Designing a minibinder against a Swt1-like HEPN domain

The starting design was a helical minibinder of 65 residues with no settled placement on its target, a Swt1-like HEPN domain-containing protein from Bacillaceae (the sequence may be one domain of it). The structures were all modeled, so every effect on binding is a prediction, not a measurement.

Target sequence: MNTTEFMKEAYGVLYEIETGLRQYIELTMKTTYGVGWFIKAPLTMKYKPYTKHFDNFDYHELISMLRAYSCFDDIPKGVYSQLLMTVPTRNKIAHCKIVNEAEKVELQDTYKLLLKYISLPDEIIS

Starting binder: MTPYEKAKSMIEKMESEGGDNLDGVADEAMYLHSFIMDNASESERKELIDLLAKKVDEIEEEAEQ

Structure prediction before any mutation:
Amino acid sequence: MNTTEFMKEAYGVLYEIETGLRQYIELTMKTTYGVGWFIKAPLTMKYKPYTKHFDNFDYHELISMLRAYSCFDDIPKGVYSQLLMTVPTRNKIAHCKIVNEAEKVELQDTYKLLLKYISLPDEIIS
Amino acid sequence: MTPYEKAKSMIEKMESEGGDNLDGVADEAMYLHSFIMDNASESERKELIDLLAKKVDEIEEEAEQ
């Protein structure tokens, strides 16, 4: 496999993780706080208001939300920790830097682990 | 029209549309929230955010009738 094909696969896995996580968070937050969840959840928790649209949240911000609200308590801390470990790899991909085989496997393993604990609107068959 | 007046007008207009598209309301609410945070003063933000939250609750409640 050449470098371009390797990086396209790594990006594809990251894309599925990030989009799946965003969709899961939005659905779970809508279920818990209603349609106005983006405004109401910080108000309810006495957090500072968000400063940007949810579509513009970075990967690490999505991961941080899993620890910010009790509606995500079903996700084990180990899953959260493994998601955090992928942040450097995500940043390499976002800056068009080459990731190695171990980093790509880490993304694949993280995605498979994530699927055990969240429902995604579009199931991904690996 | 000031950013405050524009935001307030847009919030009030959400009430008047009478739509049952709750996904669209959620998305519009997020855009209005971003507009408020970018353009309104600190004191105006609190008022506008509370007004927006109340308006979205009202729309959702009406849709459940």

Each round mutated the incumbent, the best design so far, and was judged against it. All mutations were in the binder.

Round 1. For p.Ala26Tyr with p.Ser34Glu, the model expected binding to fall. Both lay in helix 2, where they replaced small side chains with an aromatic ring and an acid. The binder had no reliable placement before or after, so no contact explained the loss.

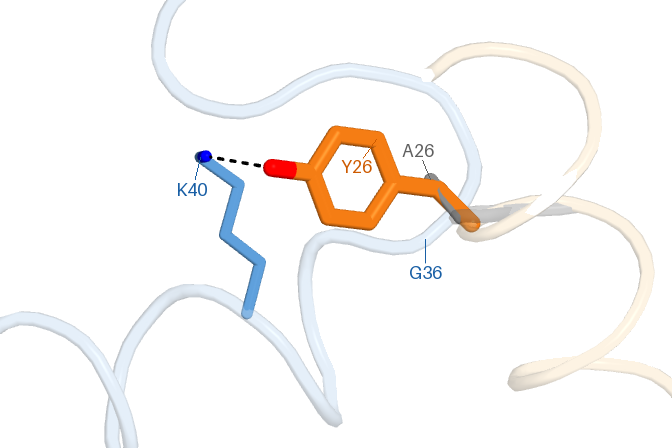
Close-up of p.Ala26Tyr near target Gly36 and Lys40, with the old binder laid onto the new pose, the old side chain gray, the new one orange and target residues blue. Only one of the repeated predictions is pictured each time, with dashes for its possible hydrogen bonds; a bond that most other predictions lack is treated as absent in the text.

Round 2. After p.Ser9Glu, the predicted affinity for the target was about the same. The new acid in helix 1 found no lasting partner on the target, and the starting design remained the incumbent.

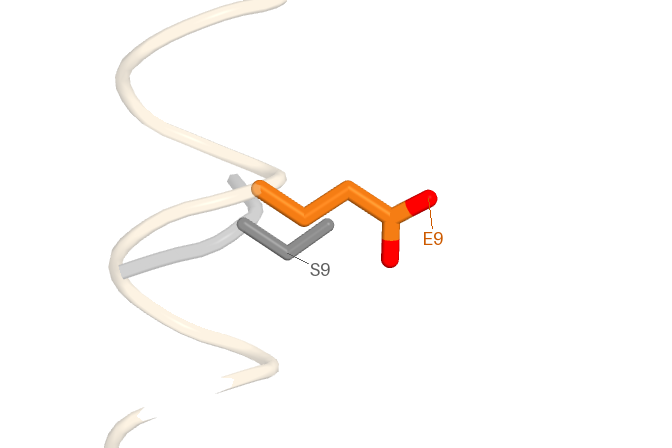
Close-up of p.Ser9Glu, with no target residue near enough to be drawn.

Round 3. Should the binder carry p.Ser34Glu and p.Glu60Arg, the model said, its affinity would fall. The pair added an acid to helix 2 and reversed a charge in helix 3. Glu34 had now appeared in two losing designs, but never alone, and the placement was still uncertain.

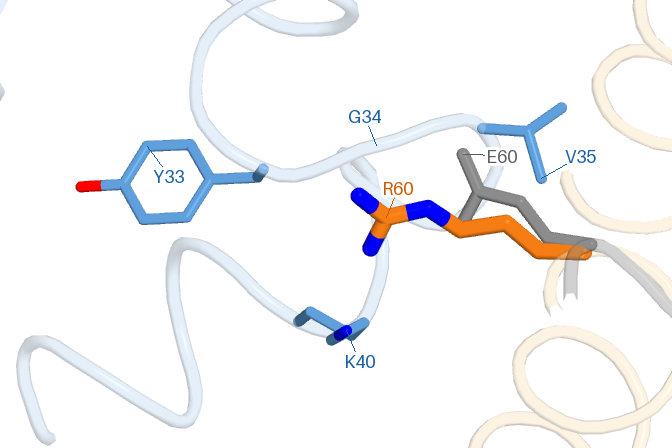
Close-up of p.Glu60Arg with target Tyr33, Gly34, Val35 and Lys40.

Round 4. The predicted effect of p.Asp27Tyr was roughly neutral for binding. Trading a helix 2 acid for an aromatic ring left the binder unsettled, and the mutation was not kept.

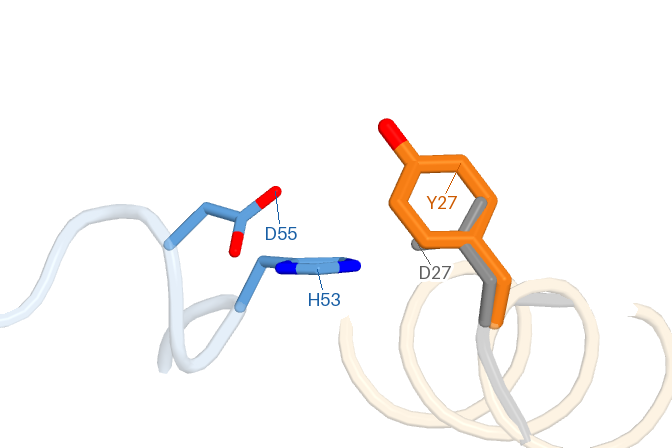
Close-up of p.Asp27Tyr with target His53 and Asp55.

Round 5. On the matter of p.Glu60Lys, modeled binding suffered. This charge reversal came alone, so the loss belonged to position 60. Together with round 3, it suggested that glutamate suited the site better than a basic residue, though no dependable contacts showed why.

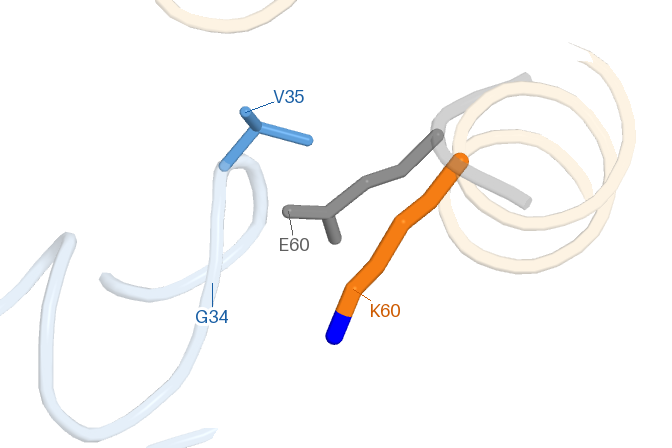
Close-up of p.Glu60Lys with target Gly34 and Val35.

Round 6. For p.Tyr31Asn with p.Ala53Glu, the model expected binding to hold. Helix 2 lost a ring and helix 3 gained an acid, yet the binder found no definite seat. The incumbent stayed.

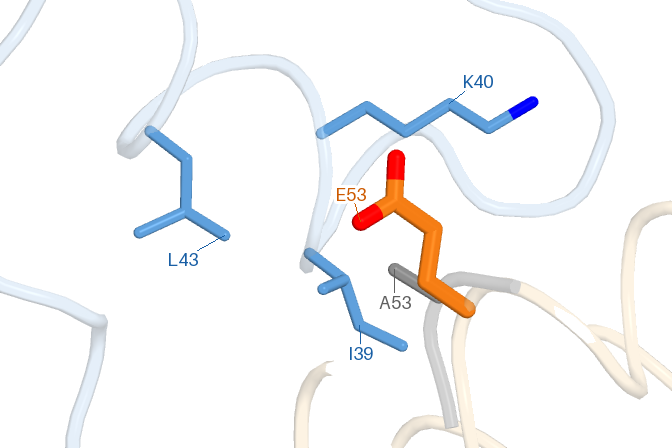
Close-up of p.Ala53Glu with target Ile39, Lys40 and Leu43.

Round 7. After p.Ala29Tyr, the computed affinity was lower. A tyrosine needs far more room than an alanine and may have crowded this part of helix 2, but the placement was too uncertain to tell.

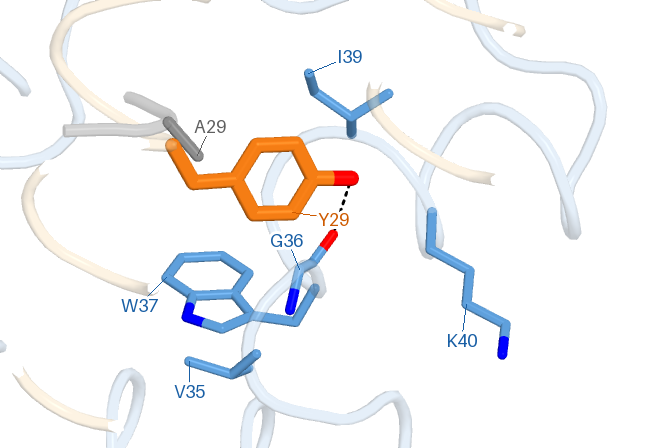
Close-up of p.Ala29Tyr with target Val35, Gly36, Trp37, Ile39 and Lys40.

Round 8. Should the binder carry p.Leu22Ile and p.Ala29Val, its affinity was predicted to hold steady. Both kept helix 2 hydrophobic, and neither was retained or settled the pose. In this pairing, position 29 seemed to accept a modest increase in size.

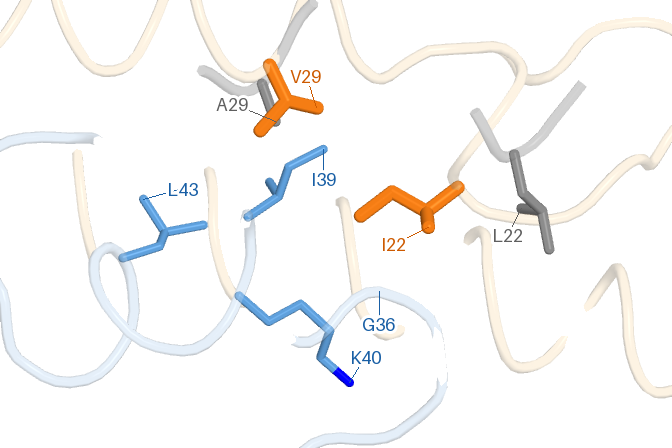
Close-up of p.Leu22Ile and p.Ala29Val near target Gly36, Ile39, Lys40 and Leu43, with the old binder laid onto the new pose.

Round 9. The modeled effect of p.Ala26Val with p.Leu52Val was unfavorable for binding. Valine is branched close to the backbone and favors helices less than alanine or leucine, which may have mattered in helices 2 and 3. No trustworthy contacts were available to test that idea.

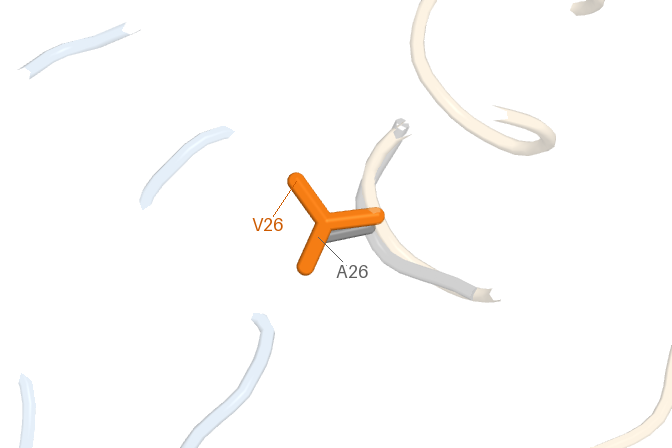
Close-up of p.Ala26Val, with the old binder laid onto the new pose and no target residue near enough to be drawn.

Round 10. On the matter of p.Asp23Glu with p.Val25Ile, predicted binding was essentially unaffected. Each added a carbon to a helix 2 side chain while preserving its character. The binder remained unsettled, and the pair was dropped.

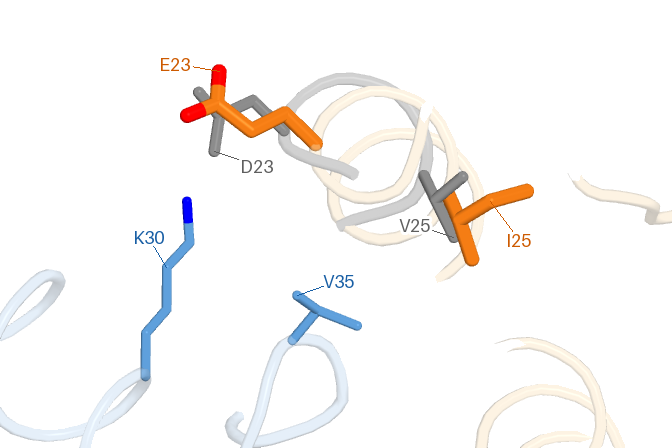
Close-up of p.Asp23Glu and p.Val25Ile with target Lys30 and Val35.

Round 11. For p.Leu22Trp with p.Asp27Ser, the model expected binding to fall. Helix 2 gained a bulky ring and lost a charge. With no firm pose on either side, the cause stayed unknown.

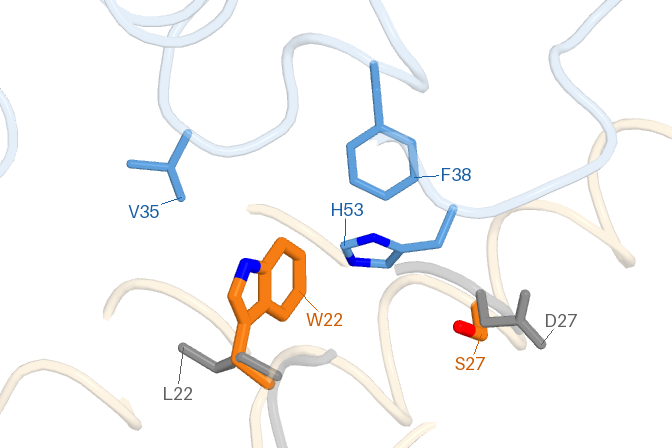
Close-up of p.Leu22Trp and p.Asp27Ser near target Val35, Phe38 and His53, with the old binder laid onto the new pose.

Round 12. After p.Val25Gly with p.Glu60Leu, the predicted affinity was lower. Glycine tends to loosen a helix, and leucine removed the acid at position 60, so either could have been responsible. The pose was again unreliable, and the starting design was still the incumbent.

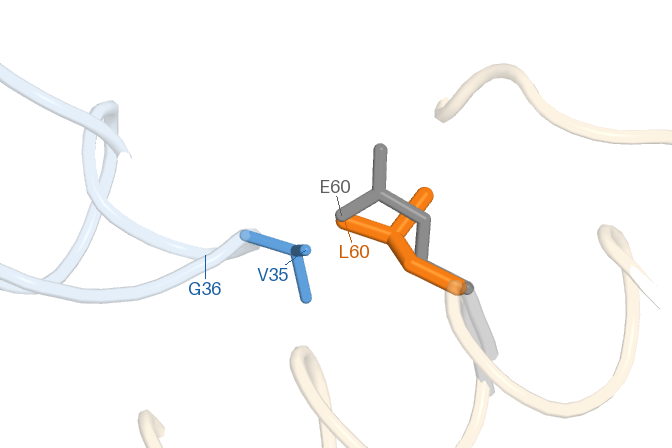
Close-up of p.Glu60Leu near target Val35 and Gly36, with the old binder laid onto the new pose.

Round 13. Should the binder carry p.Asp20Asn and p.Asp50His, the model said, its affinity would rise. The binder now had a defined placement, with His50 in helix 3 resting against target Leu43, while Asn20, in a loop, made no consistent contact. A histidine ring plausibly suited a leucine neighbor better than a charged aspartate did, although the two mutations were never separated. Both entered the incumbent.

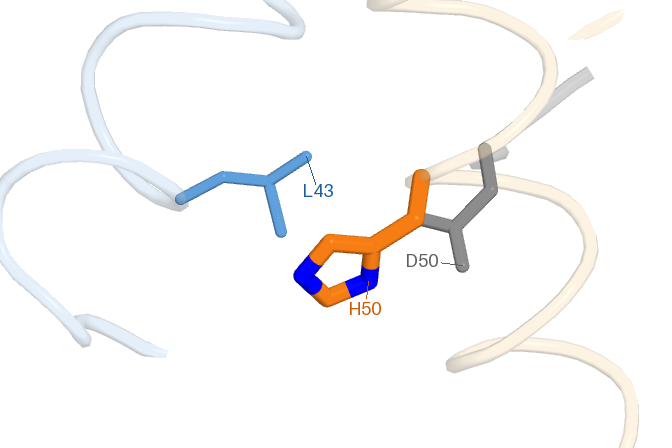
Close-up of p.Asp50His with target Leu43.

Round 14. The predicted effect of p.Leu22Lys with p.Met37Glu was strongly unfavorable for binding. In the incumbent, Leu22 had lain against target Val35 and Met37 against target Pro49. With charges at both helix 2 positions, the defined placement vanished. Charged groups are costly to strip of water beside nonpolar partners, a likely reason for the loss, though each mutation's share was unknown.

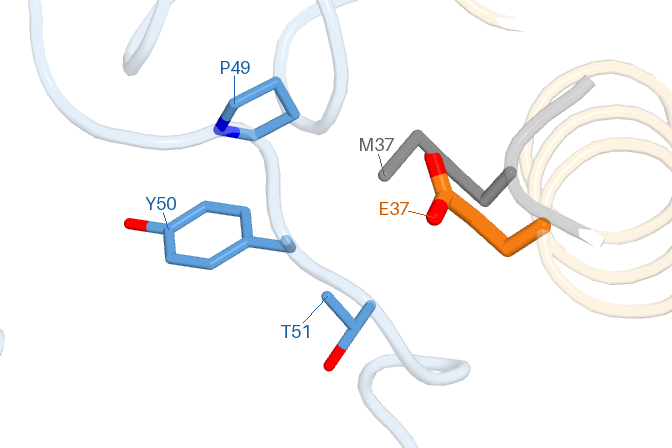
Close-up of p.Met37Glu with target Pro49, Tyr50 and Thr51.

Round 15. On the matter of p.Val56Ala, modeled binding improved greatly. This helix 3 position only grazed target Val35 and Gly36, whether it held valine or alanine. The gains appeared in helix 2, where binder Val25 and Ala26 now packed against target Val35, even as binder Asp27 came near the like-charged target Glu26. The smaller side chain may have let the helices settle more closely around that target loop. Ala56 was carried forward.

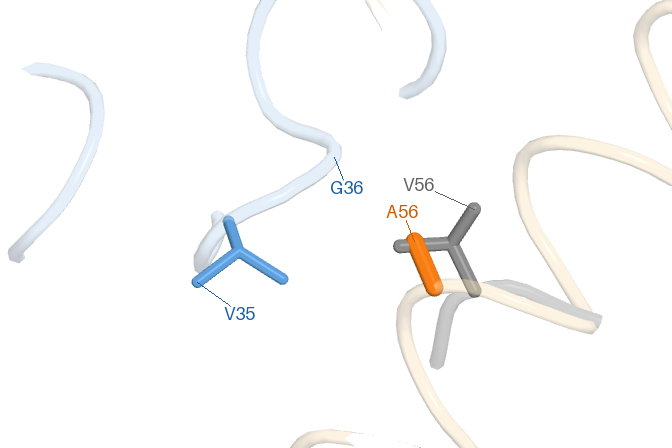
Close-up of p.Val56Ala with target Val35 and Gly36.

Round 16. For p.Tyr31Lys with p.Ile49Arg, the model expected binding to fall sharply. Tyr31 in helix 2 had only brushed target His53, whereas Ile49 in helix 3 had nestled against target Leu43 and Pro49. Afterward the binder had no reliable placement. A charged arginine on that nonpolar patch was the likelier cause, but it was not tested alone.

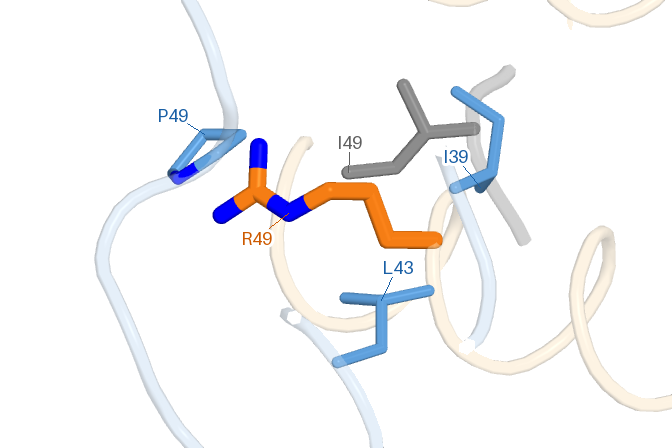
Close-up of p.Ile49Arg with target Ile39, Leu43 and Pro49.

Round 17. After p.Met30Gln with p.Asp38His, the computed affinity was lower. Met30 in helix 2 had packed against target Trp37, Phe38, His53 and Phe54. Gln30 still leaned on Phe38 and His53 and made hydrogen bonds to His53 and the backbone of Phe54, but it lost the packing on Trp37 and Phe54. Binder Val25 also came off target Val35, while position 38 skimmed target Thr51 both before and after. The new hydrogen bonds apparently did not repay the loss of flexible, nonpolar methionine among the rings. The pair was discarded.

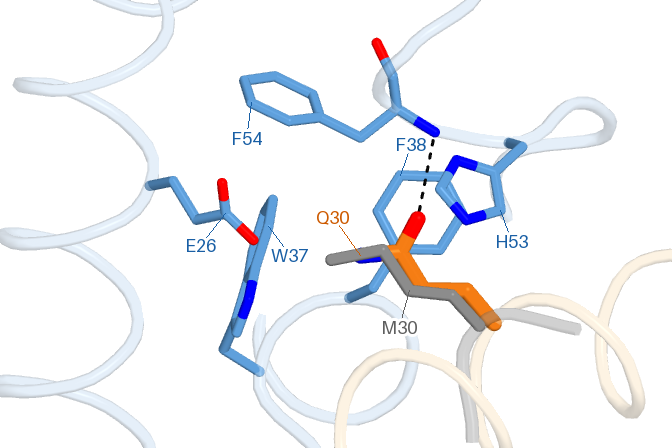
Close-up of p.Met30Gln with target Glu26, Trp37, Phe38, His53 and Phe54.

Round 18. Should the binder carry p.His33Asn and p.Ser34Val, its affinity was predicted to rise. In helix 2, Asn33 preserved the histidine's packing on target Phe38 and Ile39 and its hydrogen bond to the backbone of target Tyr50. Ser34 had hardly reached target Lys52 and His53, but Val34 packed against Lys52, whose long hydrocarbon stem can suit a nonpolar neighbor. Binder Asp27 gained a hydrogen bond to target His53 and moved away from target Glu26, though it approached another acid, target Asp55. Any of these shifts may have contributed, and both mutations were kept.

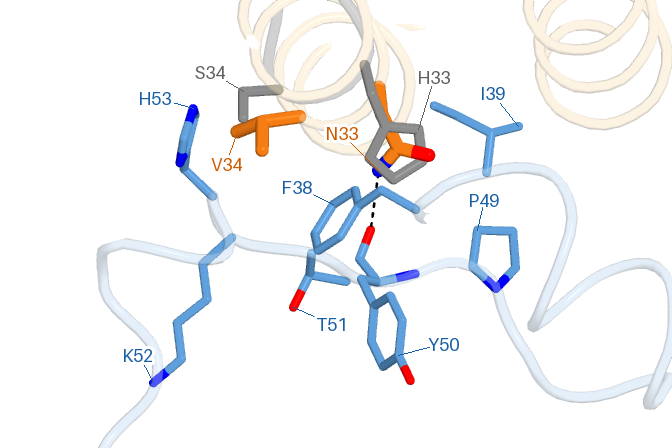
Close-up of p.His33Asn and p.Ser34Val with target Phe38, Ile39, Tyr50, Lys52 and His53 among the residues drawn.

The round 18 design was the best overall, carrying p.Asp20Asn, p.His33Asn, p.Ser34Val, p.Asp50His and p.Val56Ala. Its interface was modeled with confidence, and its predicted binding was far better than that of the start.

Final binder: MTPYEKAKSMIEKMESEGGNNLDGVADEAMYLNVFIMDNASESERKELIHLLAKKADEIEEEAEQ

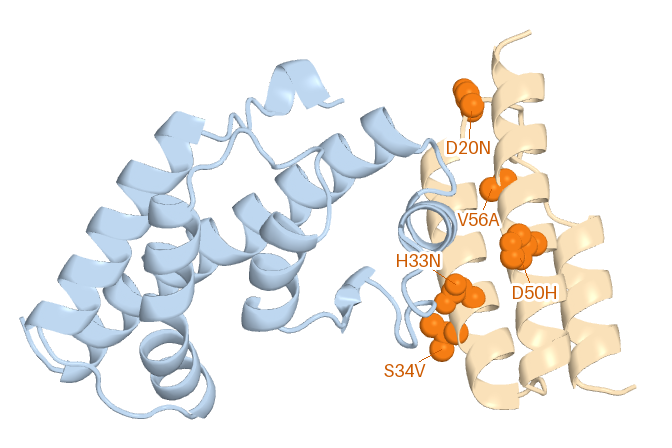
The whole final complex, with the target pale blue, the binder pale orange and side chains that differ from the start shown as orange spheres.

The predictions favored a largely nonpolar face on binder helices 2 and 3. Met30 lay among the target's aromatic Trp37, Phe38, His53 and Phe54, and Val25 and Ala26 met target Val35. Met37 covered target Pro49 and Thr51, Ile49 and His50 met target Leu43, and Leu52 and Ala53 met target Ile39. A small alanine at binder position 56 was the one gain traced to a single mutation, while valine at 34 gained as part of a pair.

Polar groups were favored where they had partners. Binder Asn33 and Glu60 hydrogen-bonded to the backbones of target Tyr50 and Val35 respectively, and binder Asp27 to target His53. Binder Asp23 and Asp57 formed salt bridges with target Lys30 and Lys40, although their individual worth was not tested. The predictions argued against lysine at binder position 60 and tyrosine at 29 and, on the evidence of paired mutations, against enlarging Ala26, putting glutamate at 34, making position 30 polar, or placing charges on the nonpolar contacts at 22, 37 and 49.